The chemical problem at this site is its mixed surface. The target, a DUF6985 domain-containing protein from Rhodobacterales, presents acidic and basic side chains alongside hydrophobic ones, spread over helices, strands and loops. A binder has to cover nonpolar surface without leaving polar groups stranded.

The target sequence is MNKTDALKVLMTAQKGFINKTVDEVGVPFLTGVSLPIRFFAEEIDLDLAADAIARFSRTSPSSRNLIQDHLFRAAQQSFEDCSCDFDSPQDQLDWESESTGRFNAAKVPTTSSEIWSLVKFNAIHIAPGGSAMHGQYVLKVSGECAWDGEHGVAVTFAGDGRLVGVGEA

The starting binder, a 119-residue nanobody (VHH), is QVKLQESGGGLVQPGGSLRLSCASSVPISDINVMGWYRQAPGKQRELVAGITMFDGTVYADSVKGRFTISRDDAKNTVFLQMNSLTTEDTAVYYCNARVREDGPRQDYWGQGTQVTVSS

In silico complex, binder last:
């Protein structure tokens, strides 16, 4: 999408504690998926945010392979580090207690491509990146994952469209 | 707003079976965790079974092997198959949906369905 289209999406935002757009933006690394934008109105300039969103929308879909590998490693590390679900799958897990919050010990992925069935992204959060980002905005594609119900998952892009990281939401 | 409607409760003899249903007003594929809780008279509400958006499941020890939670995304419905019922399973059963948002997590409850196991 171009900047004008991105600005139109931002103008659909419903006001609240955090603003959320009605219209959605296509996520290049997610085949056929579009997500709403979320933001704190006081943190962003809509014109600058529209530029960042437009650049994000034009990122290469080939970043999917790198994201897949990082998500797979994160899942593997989480299952290895926390044995409470697998060694003692015992007492009822409350999702609010997500340090112990794995429901299904049999869900350890064996191939990296399986990771896409273990995540569900639900929003793009845009915010200023601060000095660490040289004043650029950041876009976090965030959602849920099977291995960390407490923190979820995020894929972070810089305002120039560069993939910055994959980690906790 | 998530609205939940339970059905399938009733009176059954010990050793019998019931299947509870919980229909959701929104796609259950967007709901982080759905579950069944129960409350017997004079007792605290307790988790019976839960299912995540990734099909992870959890069961109370008292129902493991007898109860099965499942979901049908096309019907926006979560089920609880209850087999080998005993009088200790007598309670009001509540459907719960937990939704993660950018703000406070929200719990939504059905109005409950009575299950009575009596000879």
């Amino acid at each position: 999408m171009n900047k004008t289209d991105a600005l139109k999406v931002l103008m659909t935002a419903q006001k609240g504690f955090i603003n959320k757009t009605v219209d959605e933006v296509g996520v290049p690394f997610l085949t056929g998926v579009s997500l709403p934008i979320r933001f704190f109105a006081e943190e962003i300039d809509l014109d600058l945010a529209a530029d960042a969103i437009a650049r994000f929308s034009r990122t290469s879909p080939s970043s999917r392979n790198l994201i897949q590998d990082h998500l797979f490693r994160a899942a593997q590390q989480s299952f290895e580090d926390c044995s409470c679900d697998f060694d003692s799958p015992q007492d009822q897990l409350d999702w609010e207690s997500e340090s112990t919050g794995r429901f299904n010990a049999a869900k350890v992925p064996t191939t990296s491509s399986e990771i896409w069935s273990l995540v569900k992204f639900n929003a793009i959060h845009i915010a200023p990146g601060g000095s660490a980002m040289h004043g650029q905005y950041v876009l976090k594609v965030s959602g849920e994952c099977a291995w960390d119900g407490e923190h979820g998952v995020a894929v972070t892009f810089a305002g120039d469209g560069r993939l910055v990281g994959v980690g906790e939401a | 707003q998530v609205k939940l409607q339970e059905s399938g409760g009733g009176l059954v003899q010990p050793g019998g079976s019931l299947r509870l249903s919980c229909a959701s007003s929104v796609p259950i594929s967007d709901i982080n965790v759905m579950g069944w809780y129960r409350q017997a008279p004079g007792k605290q509400r307790e988790l019976v079974a839960g299912i995540t958006m990734f099909d992870g499941t959890v069961y109370a020890d008292s129902v493991k092997g007898r109860f099965t939670i499942s979901r049908d995304d096309a019907k926006n419905t979560v089920f609880l198959q209850m087999n080998s019922l005993t009088t200790e399973d007598t309670a009001v059963y509540y459907c719960n949906a937990r939704v993660r948002e950018d703000g406070p997590r929200q719990d939504y409850w059905g109005q409950g369905t009575q299950v009575t196991v009596s000879s």

Every structure and binding effect here is a model's prediction, and none is an experimental finding. Residues are numbered sequentially along each chain, not by an antibody scheme. Each mutant carries one substitution in the binder and is compared with the template, meaning the best design up to that point.

## R98E in CDR3

R98E is inferior to the template by the score. The binder's R98 forms a salt bridge with the target's D94, and with glutamate there, the model cannot place the nanobody reliably. Reversing the charge would put two carboxylates close together, a likely cause of the loss.

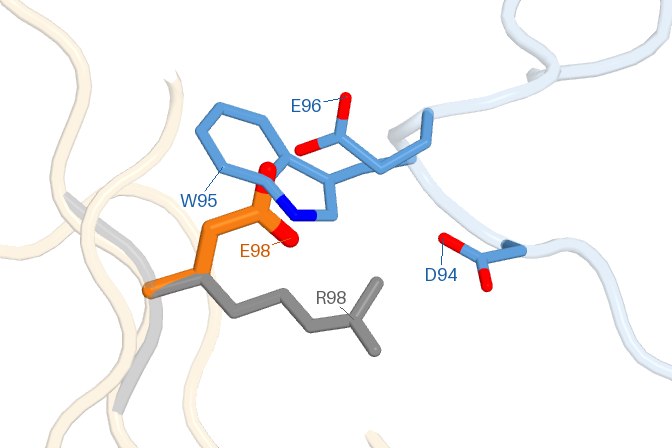
R98E overlaid on the template's pose near target D94, W95 and E96, with the old side chain gray, the new one orange and target residues blue. These views use one predicted model apiece and draw its polar contacts as dashes; the text counts only contacts that most of the models share.

## R98L in CDR3

Predicted affinity is lower for R98L too. Leucine cannot replace the salt bridge to the target's D94, and no dependable pose emerges. Since leucine is neutral, repulsion cannot be the whole story at this position; losing the positive charge may be enough.

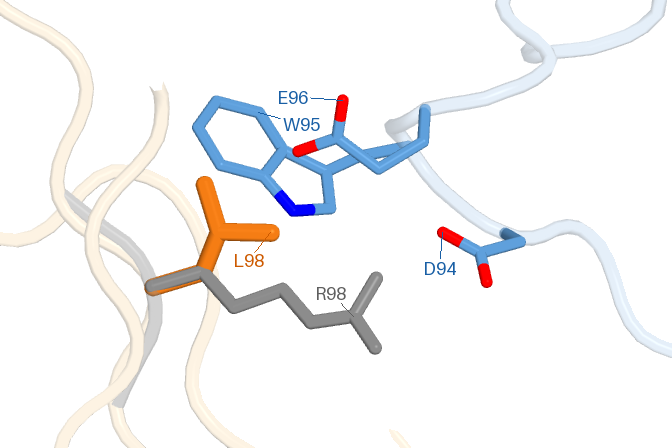
R98L overlaid on the template's pose, with target D94, W95 and E96.

## V33Y in CDR1

V33Y leaves the score about where it was. The binder's V33 only grazes the target's F103, and the larger tyrosine finds no consistent partner. The pose moves, taking binder M53 off target K120 and binder V58 off target Q92. The extra bulk brings no benefit, so valine stays.

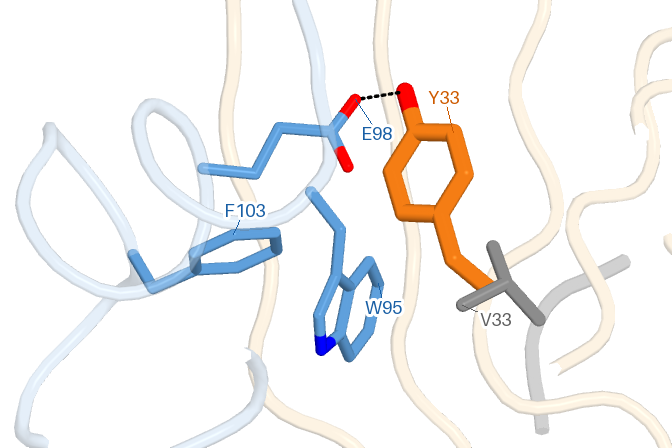
V33Y with target W95, E98 and F103.

## M53L in CDR2

With M53L, predicted affinity drops. Methionine lies against the target's K120 and E144, whereas the leucine mutant has no well-defined placement. Both side chains are hydrophobic, so shape may be the issue: unbranched methionine can bend along the carbon stems of charged residues in a way that branched leucine cannot.

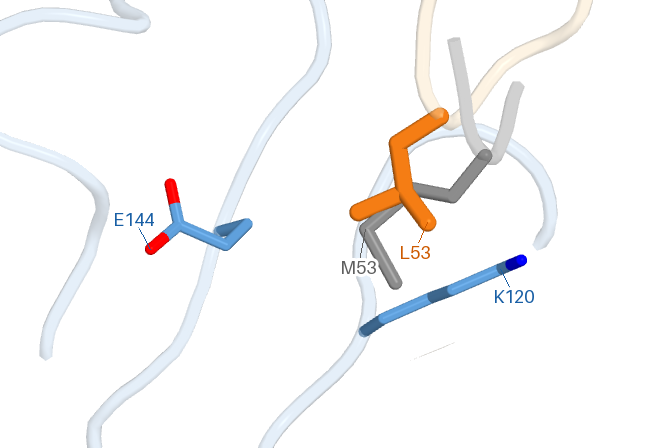
M53L with target K120 and E144.

## R98F in CDR3

The R98F mutant is inferior by the score. The arginine's salt bridge with target D94 is given up, and the binding geometry becomes uncertain. An aromatic ring apparently compensates no better than leucine does, even with the target's W95 nearby.

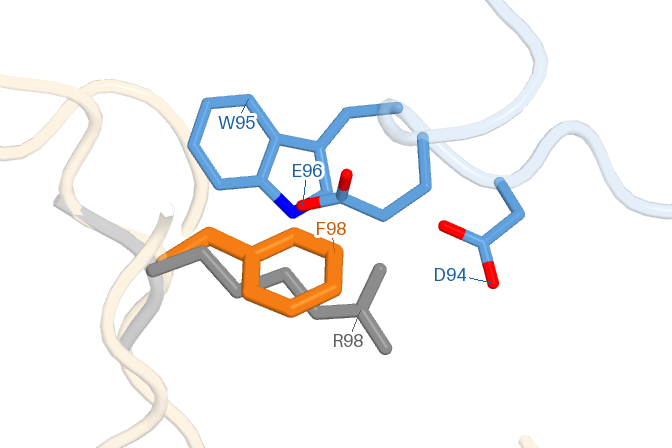
R98F overlaid on the template's pose beside target D94, W95 and E96.

## F54H in CDR2

Substituting F54H lowers predicted affinity. The binder's F54 nestles against a broad patch of the target, made of L118, V119, K120, E144, C145 and A146. With histidine, the model settles on no trustworthy arrangement. Histidine keeps a flat ring, but one that is smaller and more polar, and probably less suited to burial here.

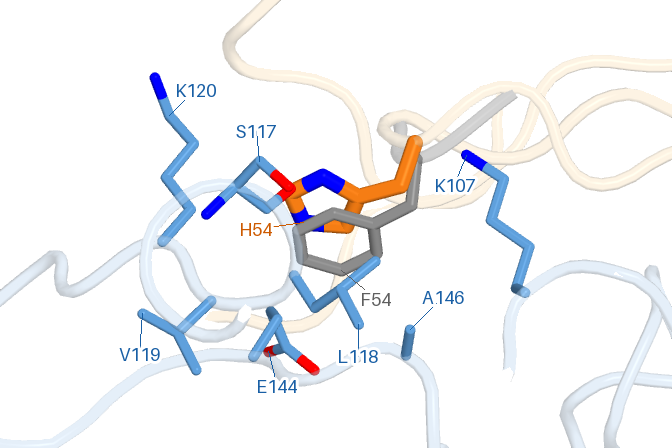
F54H overlaid on the template's pose, with target K107, S117, L118, V119, K120, E144 and A146.

## R105Y in CDR3

By the score, R105Y is roughly level with the template. Arginine rests on the target's W95, while tyrosine rests on target S97 and hydrogen-bonds to its backbone.

Elsewhere, binder V33 reaches target L93, and binder Y37 gains a hydrogen bond to target Q90. Against that, binder T52 and V58 leave target F103, and binder R100 stops packing against target E144. The gains and losses seem to cancel, and the substitution is not kept.

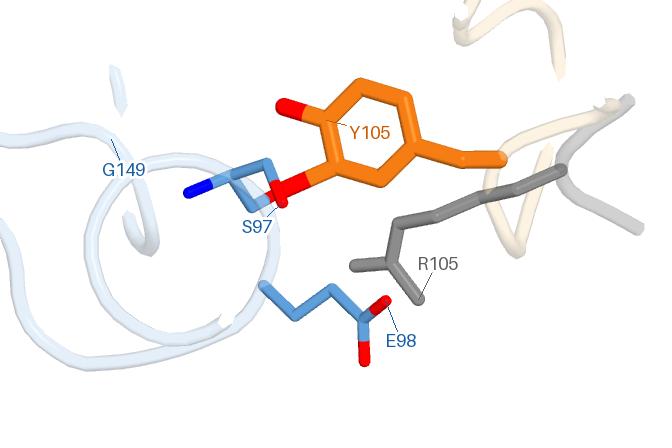
R105Y with target S97, E98 and G149, the old binder overlaid on the new pose.

## T52W in CDR2

T52W gives a lower predicted affinity. The small threonine sits against the target's F103, and the tryptophan mutant cannot be positioned with confidence. An aromatic neighbor does not guarantee room for a second ring, and the indole may simply be too large for this spot.

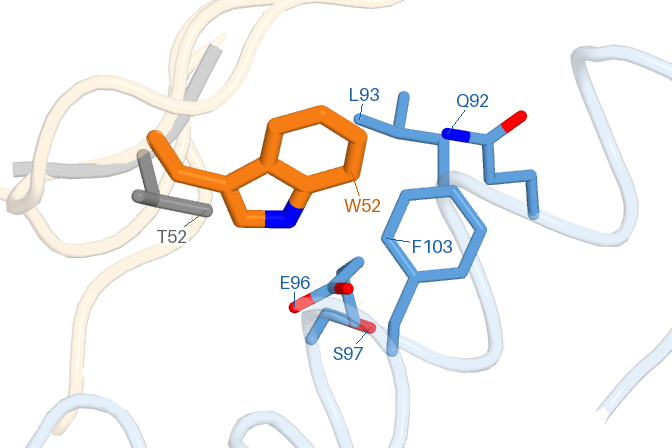
T52W with target Q92, L93, E96, S97 and F103.

## R100P in CDR3

The score rates R100P inferior to the template. The binder's R100 packs against target W95 and E144, forms a salt bridge with E144, and hydrogen-bonds to the backbone of target G149 and E150. The proline mutant yields no reliable complex. Proline has neither the charge nor the hydrogen-bond donors for this network, and it may also distort the loop.

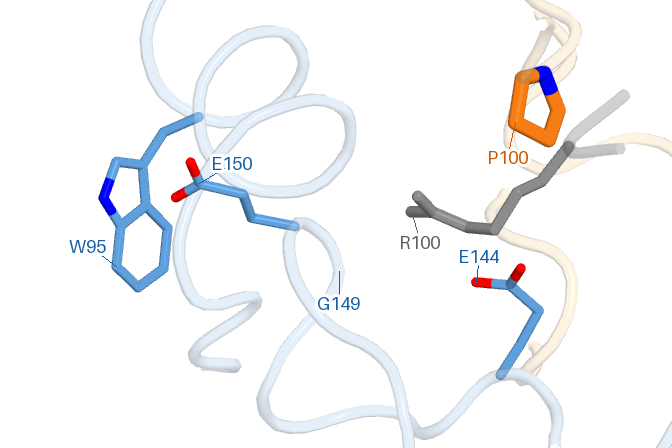
R100P with target W95, E144, G149 and E150.

## R98K in CDR3

R98K is superior by the score and becomes the template. The pose shifts, and where arginine pairs with the target's D94, lysine lies against the target's W95.

That particular salt bridge is therefore dispensable. Glutamate, leucine and phenylalanine all fare worse than arginine, so the likely common thread is a flexible, positively charged side chain near this acidic stretch. Lysine's slimmer tip may let the nanobody seat better.

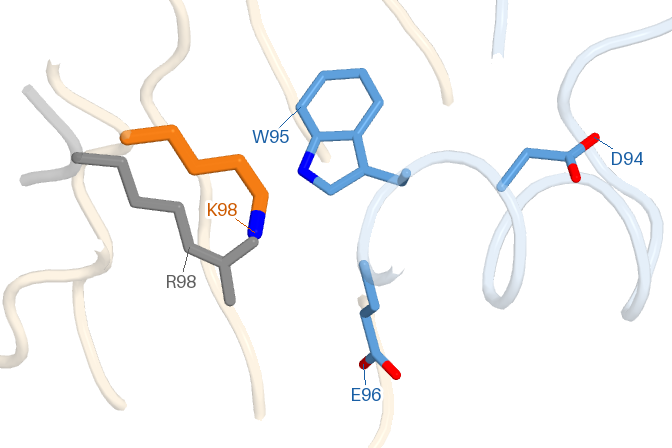
R98K with target D94, W95 and E96.

## G50S in CDR2

Predicted affinity is much lower for G50S, made on the R98K template. The binder's G50 only brushes the target's W95, yet with serine the model loses any clear pose. So light a contact does not explain so large a drop. Glycine may leave necessary space, or allow a backbone shape that serine disfavors.

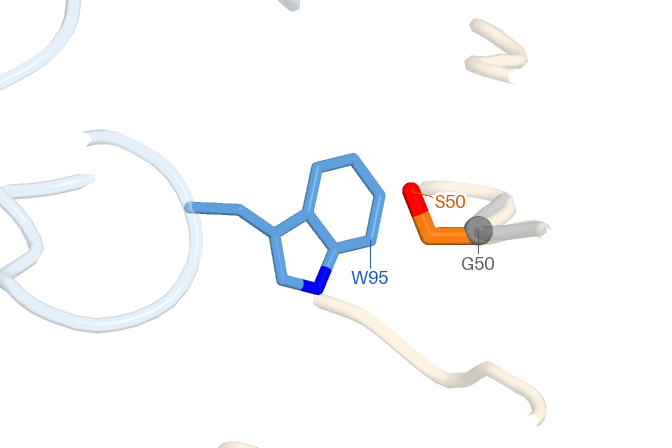
G50S overlaid on the template's pose, with target W95.

## V58D in CDR2

V58D is far inferior by the score. In the current template, the binder's V58 sits against the target's W95, and the aspartate mutant has no credible placement. The substitution trades a nonpolar contact for a carboxylate that is costly to bury, and the target's nearby D87 and D91 may repel it as well.

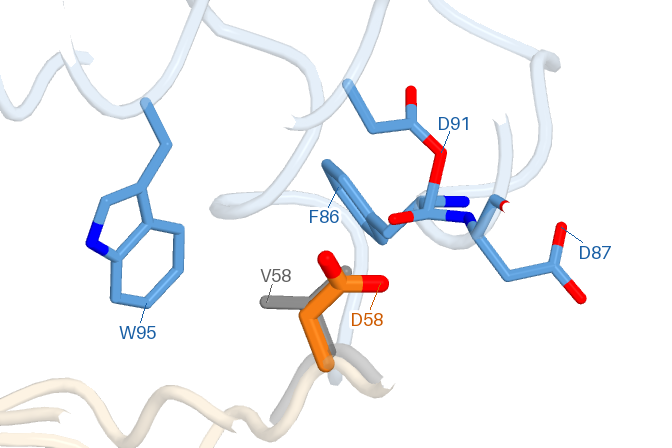
V58D overlaid on the template's pose, with target F86, D87, D91 and W95.

## S29D in CDR1

S29D raises predicted affinity and joins R98K in the template. The binder's S29 hydrogen-bonds through its backbone to the target's K120. Aspartate keeps that bond and adds a salt bridge to the same lysine.

The pose adjusts, and binder R100 loses its packing against target E144, though their salt bridge survives. The gain plausibly comes from adding a complementary charge at a position the backbone already holds in place.

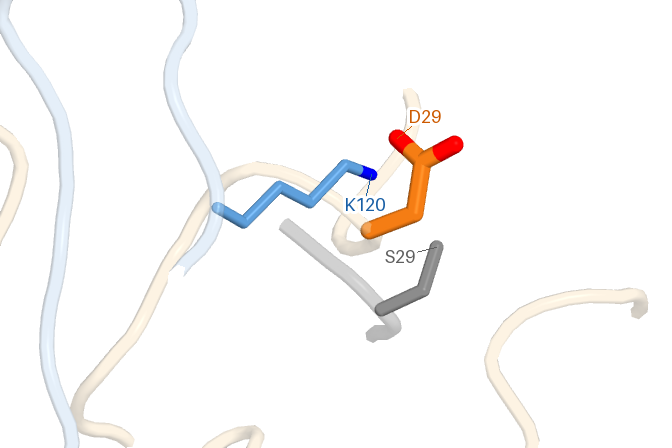
S29D with target K120.

## R100E in CDR3

With R100E, predicted affinity falls steeply. In this template the arginine pairs with target E144, hydrogen-bonds to the backbone of G149 and E150, and leans on H151. The glutamate mutant's position on the target is unresolved. Like proline, glutamate cannot supply the arginine's hydrogen bonds, and it would also bring a negative charge up to E144.

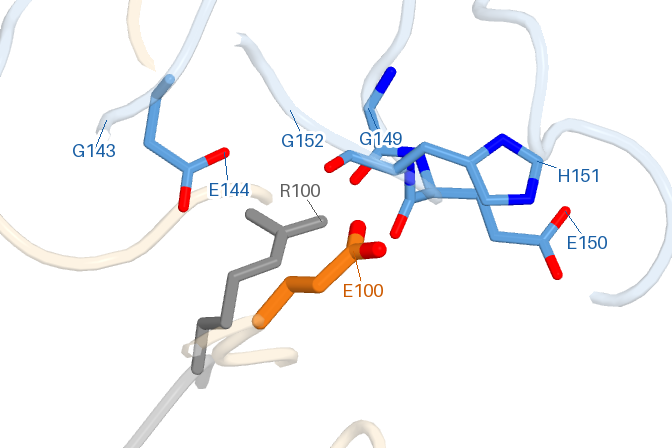
R100E overlaid on the template's pose, with target G143, E144, G149, E150, H151 and G152.

## G50L in CDR2

The G50L mutant is markedly inferior by the score. Glycine's faint contact with target W95 might look like a gap to fill, but leucine leaves the model without a convincing pose. A small polar residue and a larger nonpolar one both cost heavily, which suggests that the trouble is having a side chain here at all.

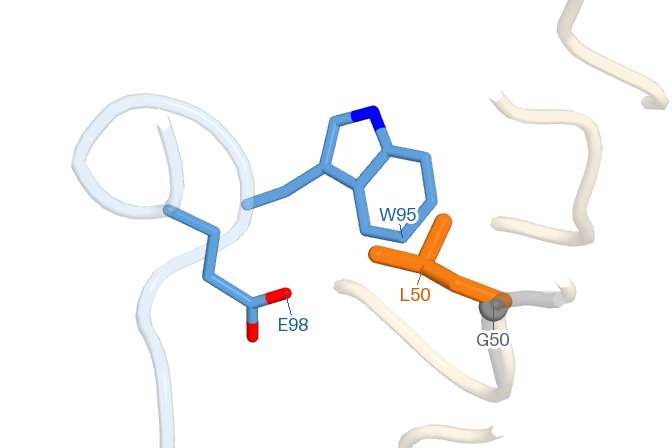
G50L overlaid on the template's pose, with target W95 and E98.

## D102L in CDR3

Predicted affinity is higher with D102L, which is carried forward alongside R98K and S29D. Aspartate touches the target's I18 and forms a salt bridge with its R38. Leucine gives up the bridge, keeps I18, and also packs against target F40 and H125.

These neighbors offer a largely nonpolar surface. Covering it is probably worth more than the ion pair, whose benefit is partly offset by stripping water from the charges.

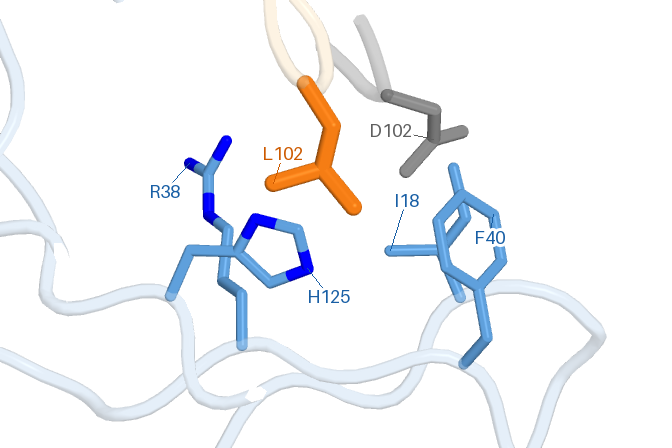
D102L with target I18, R38, F40 and H125, the old binder overlaid on the new pose.

## F54N in CDR2

F54N proves far inferior by the score. Phenylalanine now covers target L118, V119, E144, C145 and A146, and with asparagine no stable placement is predicted. As with histidine, a smaller and more polar side chain seems unable to stand in for the hydrophobic ring.

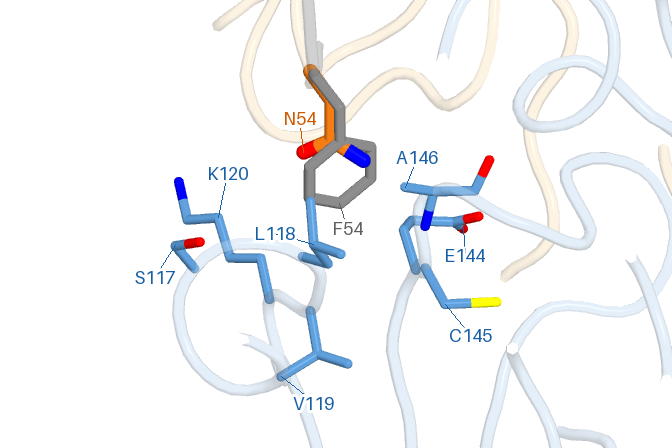
F54N overlaid on the template's pose, with target S117, L118, V119, K120, E144, C145 and A146.

## What the predictions favor

The best design combines S29D, R98K and D102L. It is far superior to the starting nanobody by the score, although its predicted interface is only moderately confident.

Its sequence is QVKLQESGGGLVQPGGSLRLSCASSVPIDDINVMGWYRQAPGKQRELVAGITMFDGTVYADSVKGRFTISRDDAKNTVFLQMNSLTTEDTAVYYCNAKVRELGPRQDYWGQGTQVTVSS

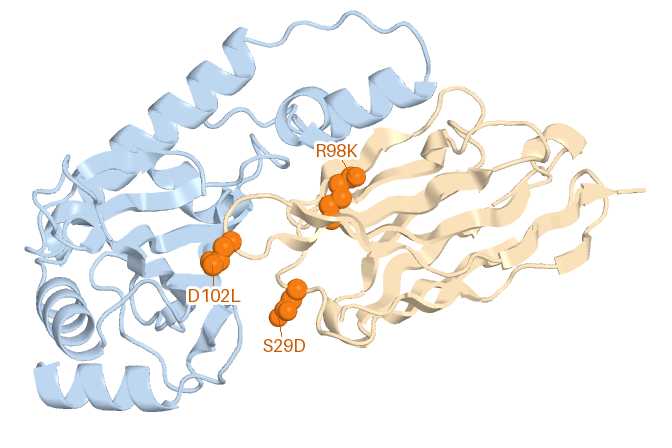
The whole final complex, with the target pale blue, the binder pale orange and the side chains that differ from the start as orange spheres.

The predictions favor charges matched to their local partners. The binder's D29 and D30 both pair with the target's K120, while the binder's R100 pairs with target E144 and hydrogen-bonds to the backbone of target G149, E150 and H151. Lysine is the best residue tried at binder position 98, although it has no clear target contact in the final model, so its role remains uncertain.

They also favor hydrophobic side chains of the right shape: phenylalanine at binder position 54 on the patch around target L118, V119 and A146, methionine at 53 along target K120 and E144, and leucine at 102 against target I18, F40 and H125.

On the binder, the changes to avoid are polar residues at 54, branching at 53, a large ring at 52, a side chain at 50, an acid at 58, and loss of the positive charge at 98 or 100. Tyrosine at 33 or 105 offers no predicted gain. A salt bridge is not automatically worth keeping, and where the surrounding target surface is mostly nonpolar, the predictions can favor covering it instead.